The target is a copper-binding protein from Pseudomonadota, possibly just one domain of it.

Target sequence: MQKRLALAALAATLWLGTVHAQGDDYTDGEVRKVDKANGKITLKHGEIRNLDMPGMTMVFTVTNKAQLDQVQPGDKVSFKAASEGGKMVVIDLRAADVAAKP

Starting binder sequence: MSEEEEELEIFEEFMEDFLEFGRRYLRRRKSGAGREKFARIFQEQLKDYSRDEREEFERRLAELQ

Predicted starting complex, target first:
């Protein structure tokens, strides 16, 4: 009933219910350019904690090219990034938050 | 707005971010490993740009610092 009880219950439930790839830090970004032919996307993104990278605009290679069909320049996205020998890679890409409504 | 104008805007954002990130990253990380990681990322990013874009990048680097 009290705010503290509700917060504690929600936090515990979410923590127990998630796979602990909780290091699954999804990063918010905005699509600046999509290059479907080459499987690349340019993202203006926030801090990528698992890569110790501040917010900036960079080109990423997308491992699942089909996900590029779901986005267009200007879209807000959430993505998981990795670095492979300095190459920036998007492992998973999805729309950021479509549940937010007017 | 043309695609060429948008491409230049994106490239300029990358250049400005790179300079700020490089400076701040070196302050936050003093090891040679951290510098090598940053250098590798930068070199890979340059591979995605044309010769004309790389030349413009070098010109803008000279003007900024």
């Amino acid at each position: 009933m009290q705010k503290r009880l509700a917060l504690a219950a929600l936090a515990a439930t979410l923590w127990l219910g998630t796979v602990h790839a909780q290091g699954d830090d999804y990063t918010d970004g905005e699509v600046r350019k999509v290059d479907k032919a080459n499987g690349k996307i340019t993202l203006k993104h926030g801090e990528i904690r698992n890569l110790d990278m501040p917010g900036m605009t960079m080109v990423f290679t997308v491992t699942n090219k089909a996900q590029l069909d779901q986005v267009q320049p200007g879209d807000k996205v959430s993505f998981k990034a990795a670095s492979e020998g300095g190459k920036m890679v998007v492992i998973d890409l999805r729309a950021a938050d479509v549940a937010a409504k007017p | 707005m043309s695609e060429e104008e948008e491409e230049l805007e994106i490239f300029e954002e990358f250049m400005e971010d790179f300079l700020e990130f490089g400076r701040r990253y070196l302050r936050r990380r003093k090891s040679g490993a951290g510098r090598e990681k940053f250098a590798r990322i930068f070199q890979e990013q340059l591979k995605d740009y044309s010769r004309d874009e790389r030349e413009e990048f070098e010109r803008r680097l000279a003007e900024l610092q």

Every structure here is predicted, and every verdict on binding is computed from those structures rather than measured.

## Position 14

What does Phe14→Val do in the binder's first helix, where the ring only grazes the target's Thr57? The modelled interface improves, and this design becomes the reference for the next edit. Valine packs against Thr57, suggesting that a compact side chain fits this strand better.

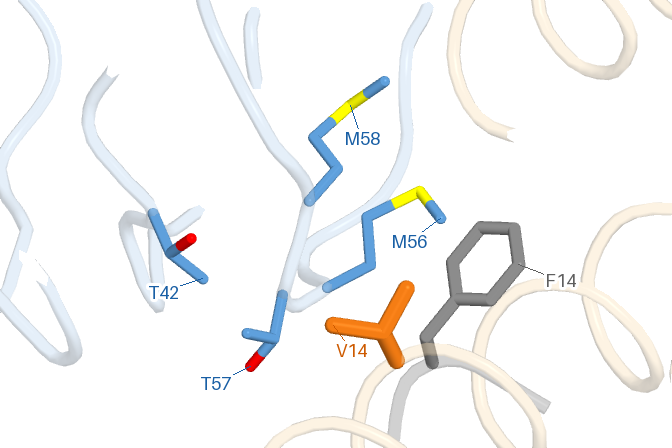
Phe14→Val beside the target's Thr42, Met56, Thr57 and Met58, with the old side chain gray, the new one orange and target residues blue. Each close-up shows one of several predicted models, with close polar atoms joined by dashes; a bond that most other predictions lack is treated as absent in the text.

## Positions 8, 29 and 48

How does Leu8→Glu + Arg29→Gly + Asp48→Asn fare? Only Asp48, in the second helix, has a steady contact, a salt bridge to the target's Lys40. The result is a predicted gain, and all three edits stay. Asn48 hydrogen-bonds to Lys40 and packs against both it and the target's Val59. That may explain the gain, though the edits arrive together.

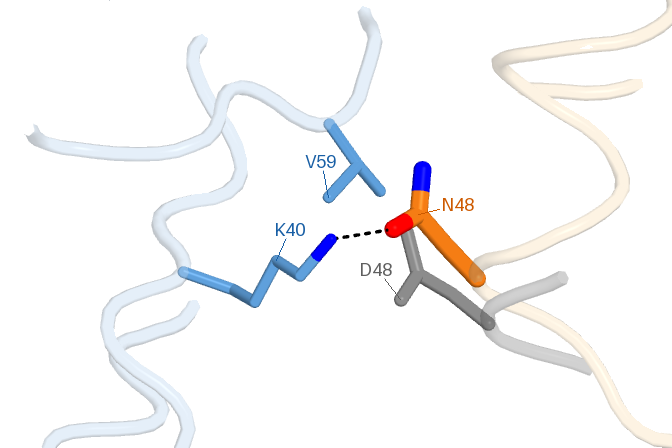
Asp48→Asn with the target's Lys40 and Val59.

## Positions 3, 30, 42 and 52

Does Glu3→Arg + Lys30→Ala + Phe42→Val + Asp52→Arg matter, when none of these binder residues steadily touches the target? Predicted binding is stronger, making this the new reference. The replacements form no steady contacts either, so the interface offers no explanation.

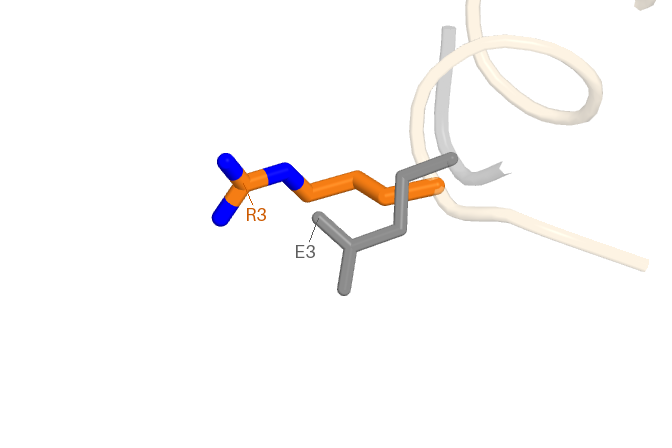
Glu3→Arg, with no target residue near enough to draw.

## Position 41

What happens with Ile41→Phe, where the second helix rests on the target's Met88? The design is predicted to bind worse, so isoleucine stays. The ring reaches the target's Met53, Met56 and Met58 as well, but the binder's Phe21 loses Met53 and its Gln45 stops packing on Val59. The extra bulk probably displaces its neighbours.

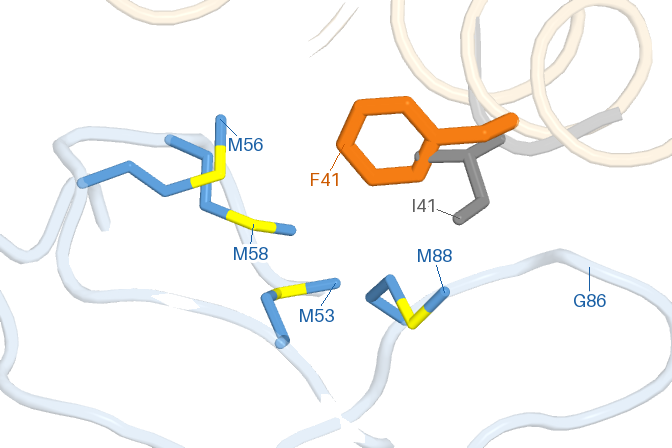
Ile41→Phe among the target's Met53, Met56, Met58, Gly86 and Met88.

## Position 17

How about Asp17→Glu, at a residue that packs on the target's Met56 and hydrogen-bonds to the backbone of Thr57? It underperforms in silico and is dropped. Glutamate keeps those contacts, adding a salt bridge to the target's Lys44 and further hydrogen bonding to Thr57. The contacts don't explain the loss, though a longer side chain may cost more to hold still.

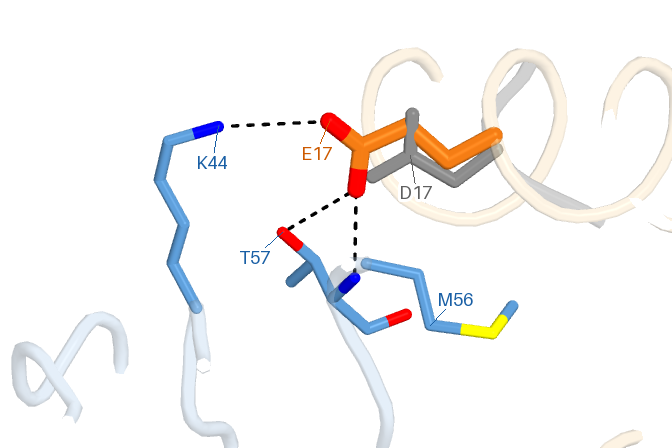
Asp17→Glu with the target's Lys44, Met56 and Thr57.

## Positions 10, 24 and 37

What comes of Ile10→Met + Arg24→Gln + Lys37→Glu? Ile10 packs on the target's Arg32, Arg24 brushes its Pro54, and Lys37 bonds to its Leu51 backbone and pairs with its Asp52. The modelled interface deteriorates, and the reference stands. Met10 extends to the target's Lys33 and Thr42, but Glu37 has no steady partner. Reversing the charge near an aspartate is a plausible cause, though not an isolated one.

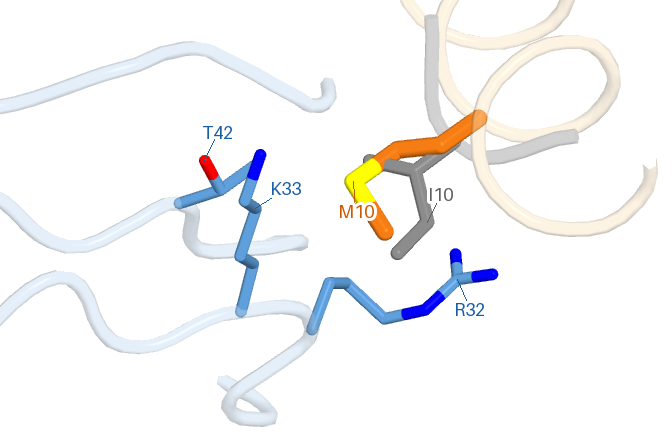
Ile10→Met with the target's Arg32, Lys33 and Thr42.

## Position 48

What does Asn48→Gln do to a residue that hydrogen-bonds to the target's Lys40 and packs on Lys40 and Val59? It brings a predicted loss, so asparagine remains. Glutamine keeps the packing without the hydrogen bond. Its extra carbon probably carries the amide out of position.

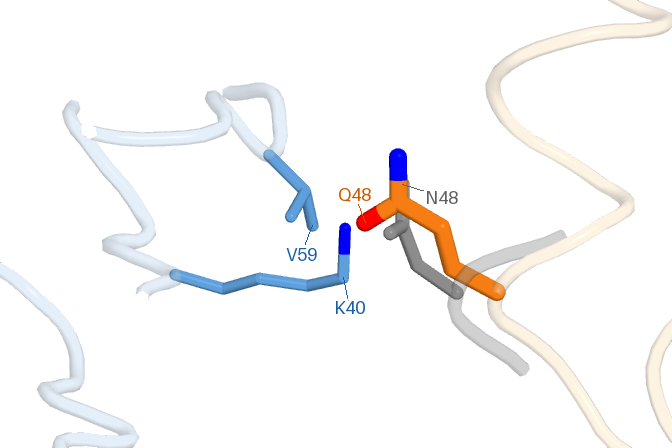
Asn48→Gln beside the target's Lys40 and Val59.

## Positions 21, 40 and 48

How does the binder take Phe21→Ile + Arg40→Leu + Asn48→Lys? Phe21 covers the target's Met53, Pro54 and Met56, Arg40 skims its Gly85 and Gly86, and Asn48 bonds to its Lys40. Predicted binding is much weaker, and the set is discarded. Ile21 loses Met53, while Lys48 hydrogen-bonds to the target's Thr61 instead of Lys40. Repulsion between the lysines may contribute, but any of the edits could share the blame.

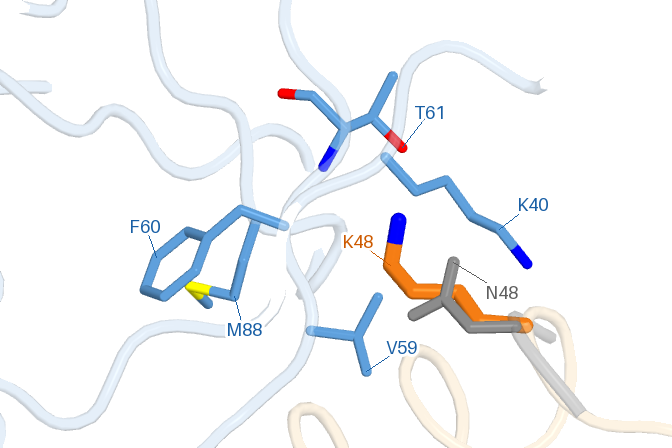
Asn48→Lys near the target's Lys40, Val59 and Thr61, with the old binder laid onto the new pose.

## Positions 45 and 48

What about Gln45→Asn + Asn48→Asp? Gln45 packs on the target's Met58 and Val59 and hydrogen-bonds to the Val59 backbone, while Asn48 engages Lys40 and Val59. The predicted loss is large, and neither edit is kept. Asn45 retains glutamine's contacts, and Asp48 forms a salt bridge with Lys40 but leaves Val59. The binder's Ile10 and Glu44 also lose packing partners, hinting at a wider shift.

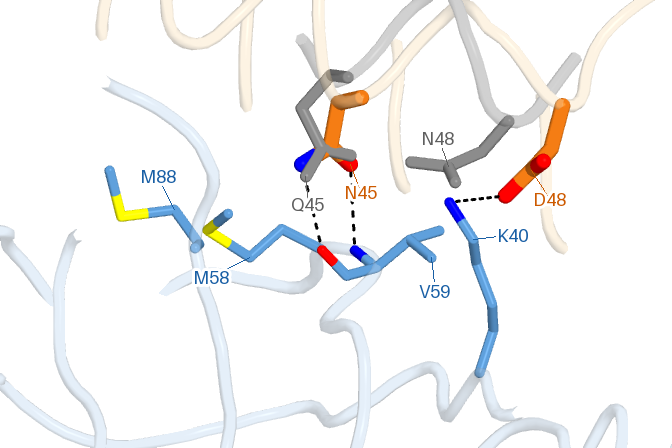
Gln45→Asn + Asn48→Asp with the target's Lys40, Met58, Val59 and Met88.

## Position 21

What follows Phe21→Gln, where the ring lies across the target's Met53, Pro54 and Met56? Predicted binding is about the same, and the reference keeps phenylalanine. Glutamine loses Met53 but still packs on the other two, so an aromatic ring seems dispensable here.

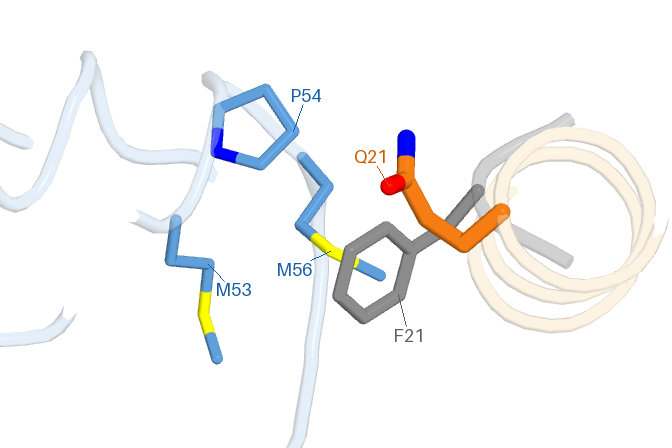
Phe21→Gln with the target's Met53, Pro54 and Met56.

## Position 45

What does Gln45→Asn do alone, given glutamine's hold on the target's Met58 and Val59? The design is predicted to bind worse and is set aside. Asparagine keeps the backbone hydrogen bond but loses the packing, suggesting that length matters. The drop is smaller than when Asn48→Asp came with it, which implies that aspartate added to that loss despite its salt bridge.

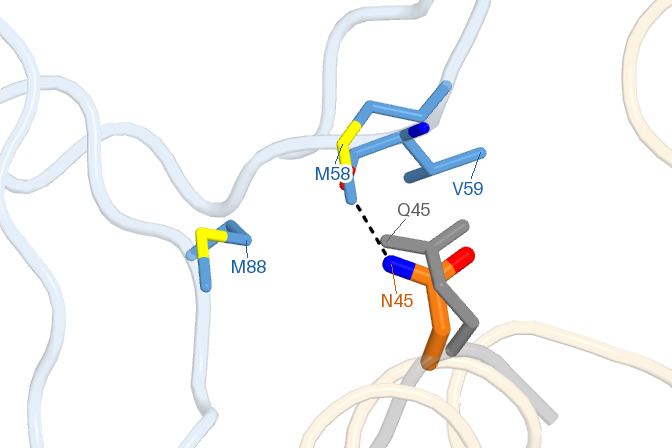
Gln45→Asn with the target's Met58, Val59 and Met88.

## Positions 7 and 21

How does Glu7→Asp + Phe21→Val turn out? Glu7 packs on the target's Lys33, and Phe21 on its Met53, Pro54 and Met56. The pair outperforms the reference in silico and replaces it. Asp7 forms a salt bridge with Lys33, Val21 keeps Pro54 and Met56, and the binder's Glu13 picks up the target's Lys44. Better charge pairing may be responsible, but neither edit is tested alone.

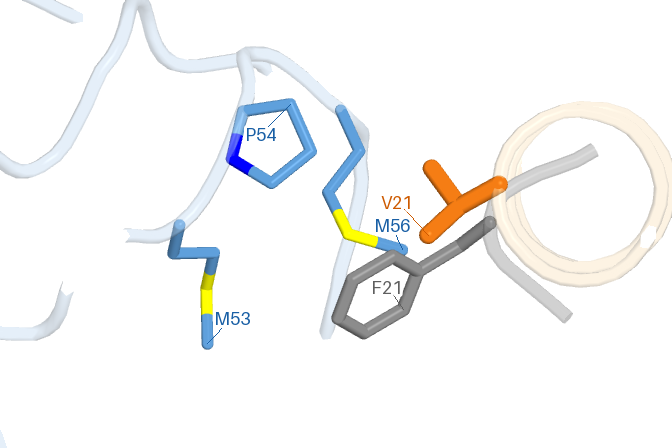
Phe21→Val with the target's Met53, Pro54 and Met56.

## Positions 37 and 48

What is the effect of Lys37→Arg + Asn48→Ile? Lys37 now hydrogen-bonds to the target's backbone at Leu51 and Asp52, while Asn48 bonds to its Lys40 and packs on Val59. Predicted binding is weaker, so both edits go. Arg37 keeps only the Leu51 bond, and Ile48 packs on Lys40 and Val59 with a side chain that cannot hydrogen-bond. Either missing bond could matter.

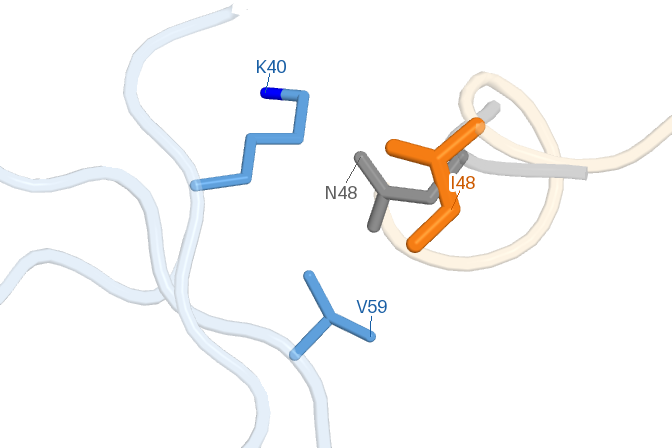
Asn48→Ile beside the target's Lys40 and Val59.

## Positions 40, 41, 44 and 45

How does the second helix respond to Arg40→Asn + Ile41→Val + Glu44→Leu + Gln45→Ser? On the target, Arg40 skims Gly85 and Gly86, Ile41 packs on Met88, Glu44 lies against Gly86 and Lys87, and Gln45 holds Met58 and Val59.

The modelled interface deteriorates sharply, and nothing carries forward. Val41 moves to the target's Met53, Pro54 and Met56, while Leu44 reaches Met53 and Met88. Ser45 loses the Val59 backbone bond, and the binder's Lys37 loses its bond to Leu51. The helix seems to settle elsewhere, where new hydrophobic contacts do not make up for the lost anchors.

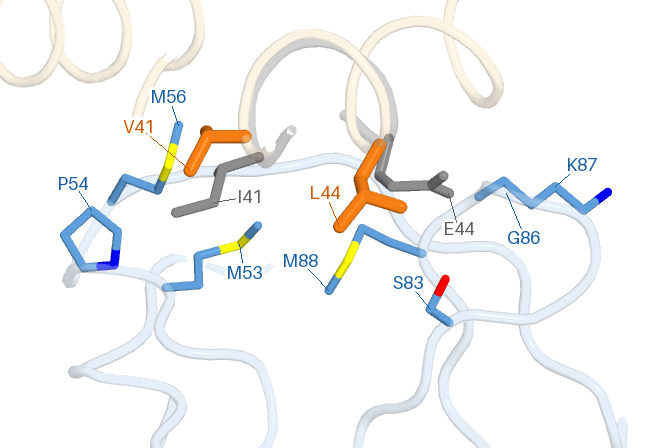
Glu44→Leu + Ile41→Val near the target's Met53, Pro54, Met56, Gly86, Lys87 and Met88, with the old binder laid onto the new pose.

## Position 12

What does Glu12→Arg change, at a first-helix position with no steady target contact? It yields a predicted gain and joins the reference. Arginine has no steady contact either, but the binder's Ile10 now packs on the target's Thr42, and Val14 on Met58. The effect looks indirect, perhaps a small adjustment in how the helix sits.

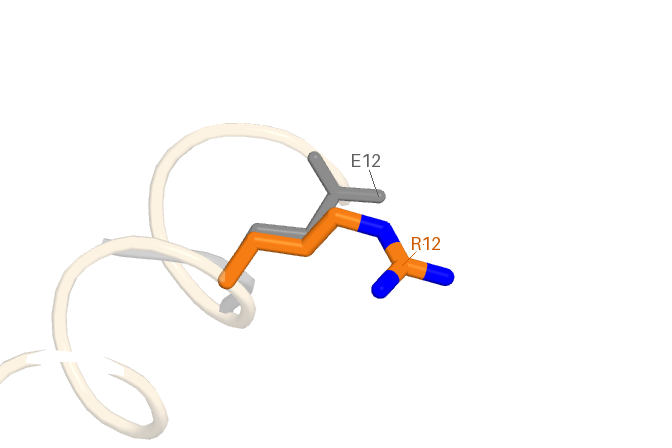
Glu12→Arg, with no target residue close enough to show.

## Positions 10, 13 and 49

Where does Ile10→Thr + Glu13→Lys + Tyr49→Phe lead? Ile10 packs on the target's Arg32 and Thr42, Glu13 pairs with its Arg32 and Lys44 and bonds to Thr57, and Tyr49 grazes its Val59. The design underperforms in silico, leaving the reference unchanged. Thr10 trades Arg32 for Lys33 and Phe49 packs on Val59, but Lys13 only brushes Thr57. The lost salt bridges are the likeliest cause, though other edits accompany them.

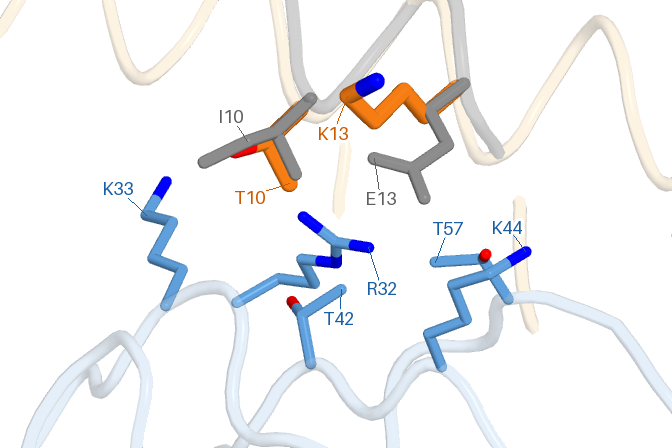
Ile10→Thr + Glu13→Lys with the target's Arg32, Lys33, Thr42, Lys44 and Thr57.

## Positions 10, 13, 17 and 45

What results from Ile10→Leu + Glu13→Arg + Asp17→Tyr + Gln45→Leu? Ile10 and Glu13 meet the target around Arg32, while Asp17 and Gln45 hydrogen-bond to its backbone at Thr57 and Val59. The design is predicted to bind far worse and is dropped. Its placement is too uncertain to read contacts from. Replacing several polar anchors at once may leave little to position the helices.

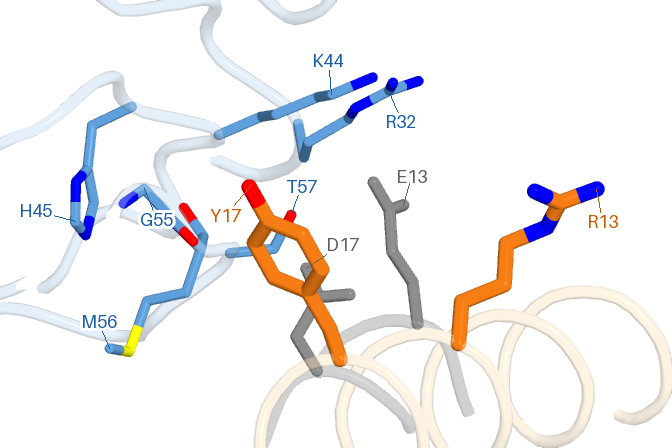
Asp17→Tyr + Glu13→Arg near the target's Arg32, Lys44, Met56 and Thr57.

## Position 44

What happens with Glu44→Arg, where the binder lies against the target's Gly86 and Lys87? A large predicted loss follows, and glutamate stays. Arginine bonds to the Gly86 backbone and packs on Met88, but leaves Lys87. Meanwhile the binder's Glu13 loses Thr57 and its Val14 loses Met58. A positive charge near Lys87 may push the binder into a poorer position.

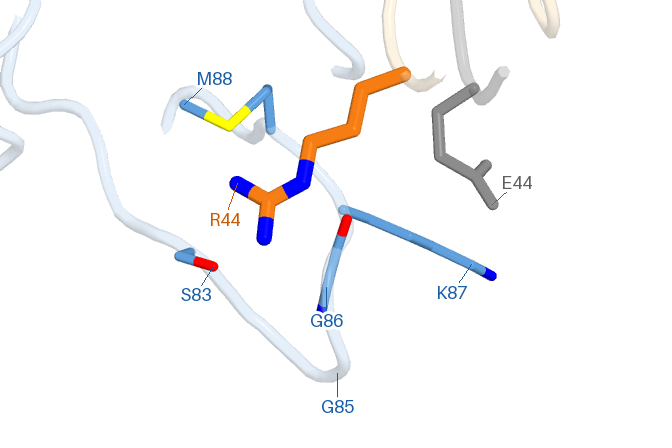
Glu44→Arg with the target's Gly85, Gly86, Lys87 and Met88.

## Positions 7 and 49

How does Asp7→Arg + Tyr49→Trp fare, with Asp7 paired to the target's Lys33 and Tyr49 just brushing its Val59? Predicted binding is much weaker, so the reference holds. Trp49 packs on Val59, but Arg7 puts a like charge beside Lys33, and the binder's Glu13 loses its bridge to the target's Lys44. Repulsion is a likely contributor, although tryptophan's share is unknown.

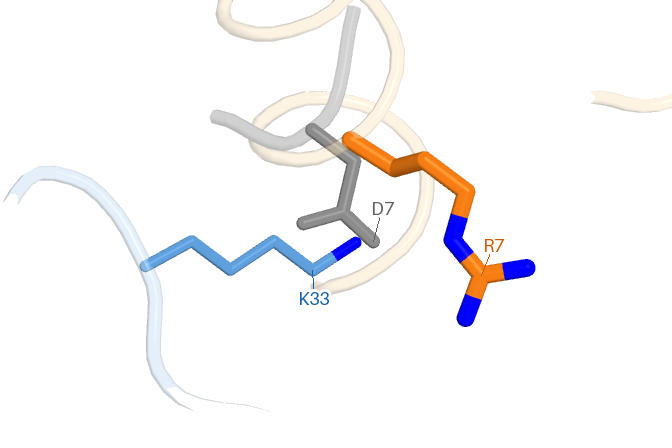
Asp7→Arg beside the target's Lys33.

## What this target wants

The best design is the reference as it stands after Glu12→Arg. It is predicted to bind far better than the start, with a confidently modelled interface.

Final binder sequence: MSREEEDEEIFREVMEDFLEVGRRYLRRGASGAGREKFARIVQEQLKNYSRREREEFERRLAELQ

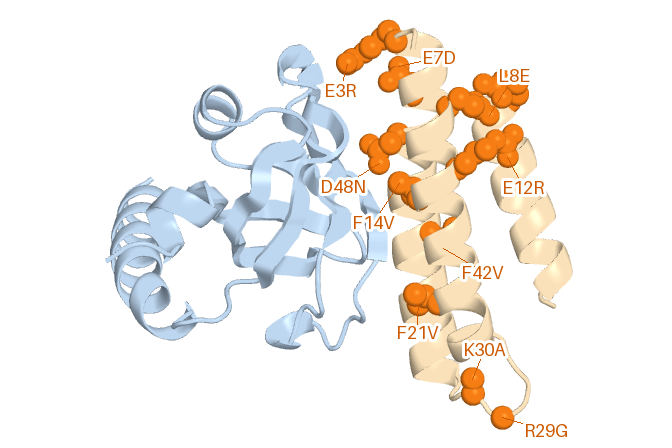
The final complex, with the target pale blue, the binder pale orange and side chains that differ from the start as orange spheres.

Along the binder's first helix, the predictions favor acids facing the target's positive charges: Asp7 at Lys33, and Glu13 between Arg32 and Lys44. The binder's Ile10, Val14, Phe18 and Val21 supply packing, on the target's Arg32 and Thr42 and along its stretch from Pro54 to Met58. Valine does better than phenylalanine at position 14 and suffices at 21, while the short Asp17 is preferred to glutamate for bonding to the target's Thr57.

Along the second helix, they favor Lys37 reaching the target's Leu51 backbone, with Ile41 and Glu44 against its Gly86 to Met88 segment. The binder's two amides each have a preferred length: Gln45 for the target's Val59, and Asn48 for its Lys40.

The modelled results argue against an aromatic ring at binder position 41 and a positive charge at 44. Positive charges at 7, 13 and 48 also look unfavorable, though they appear only alongside other edits. Added contacts repeatedly fail to bring a predicted gain, so judge each edit by what happens to the existing anchors too.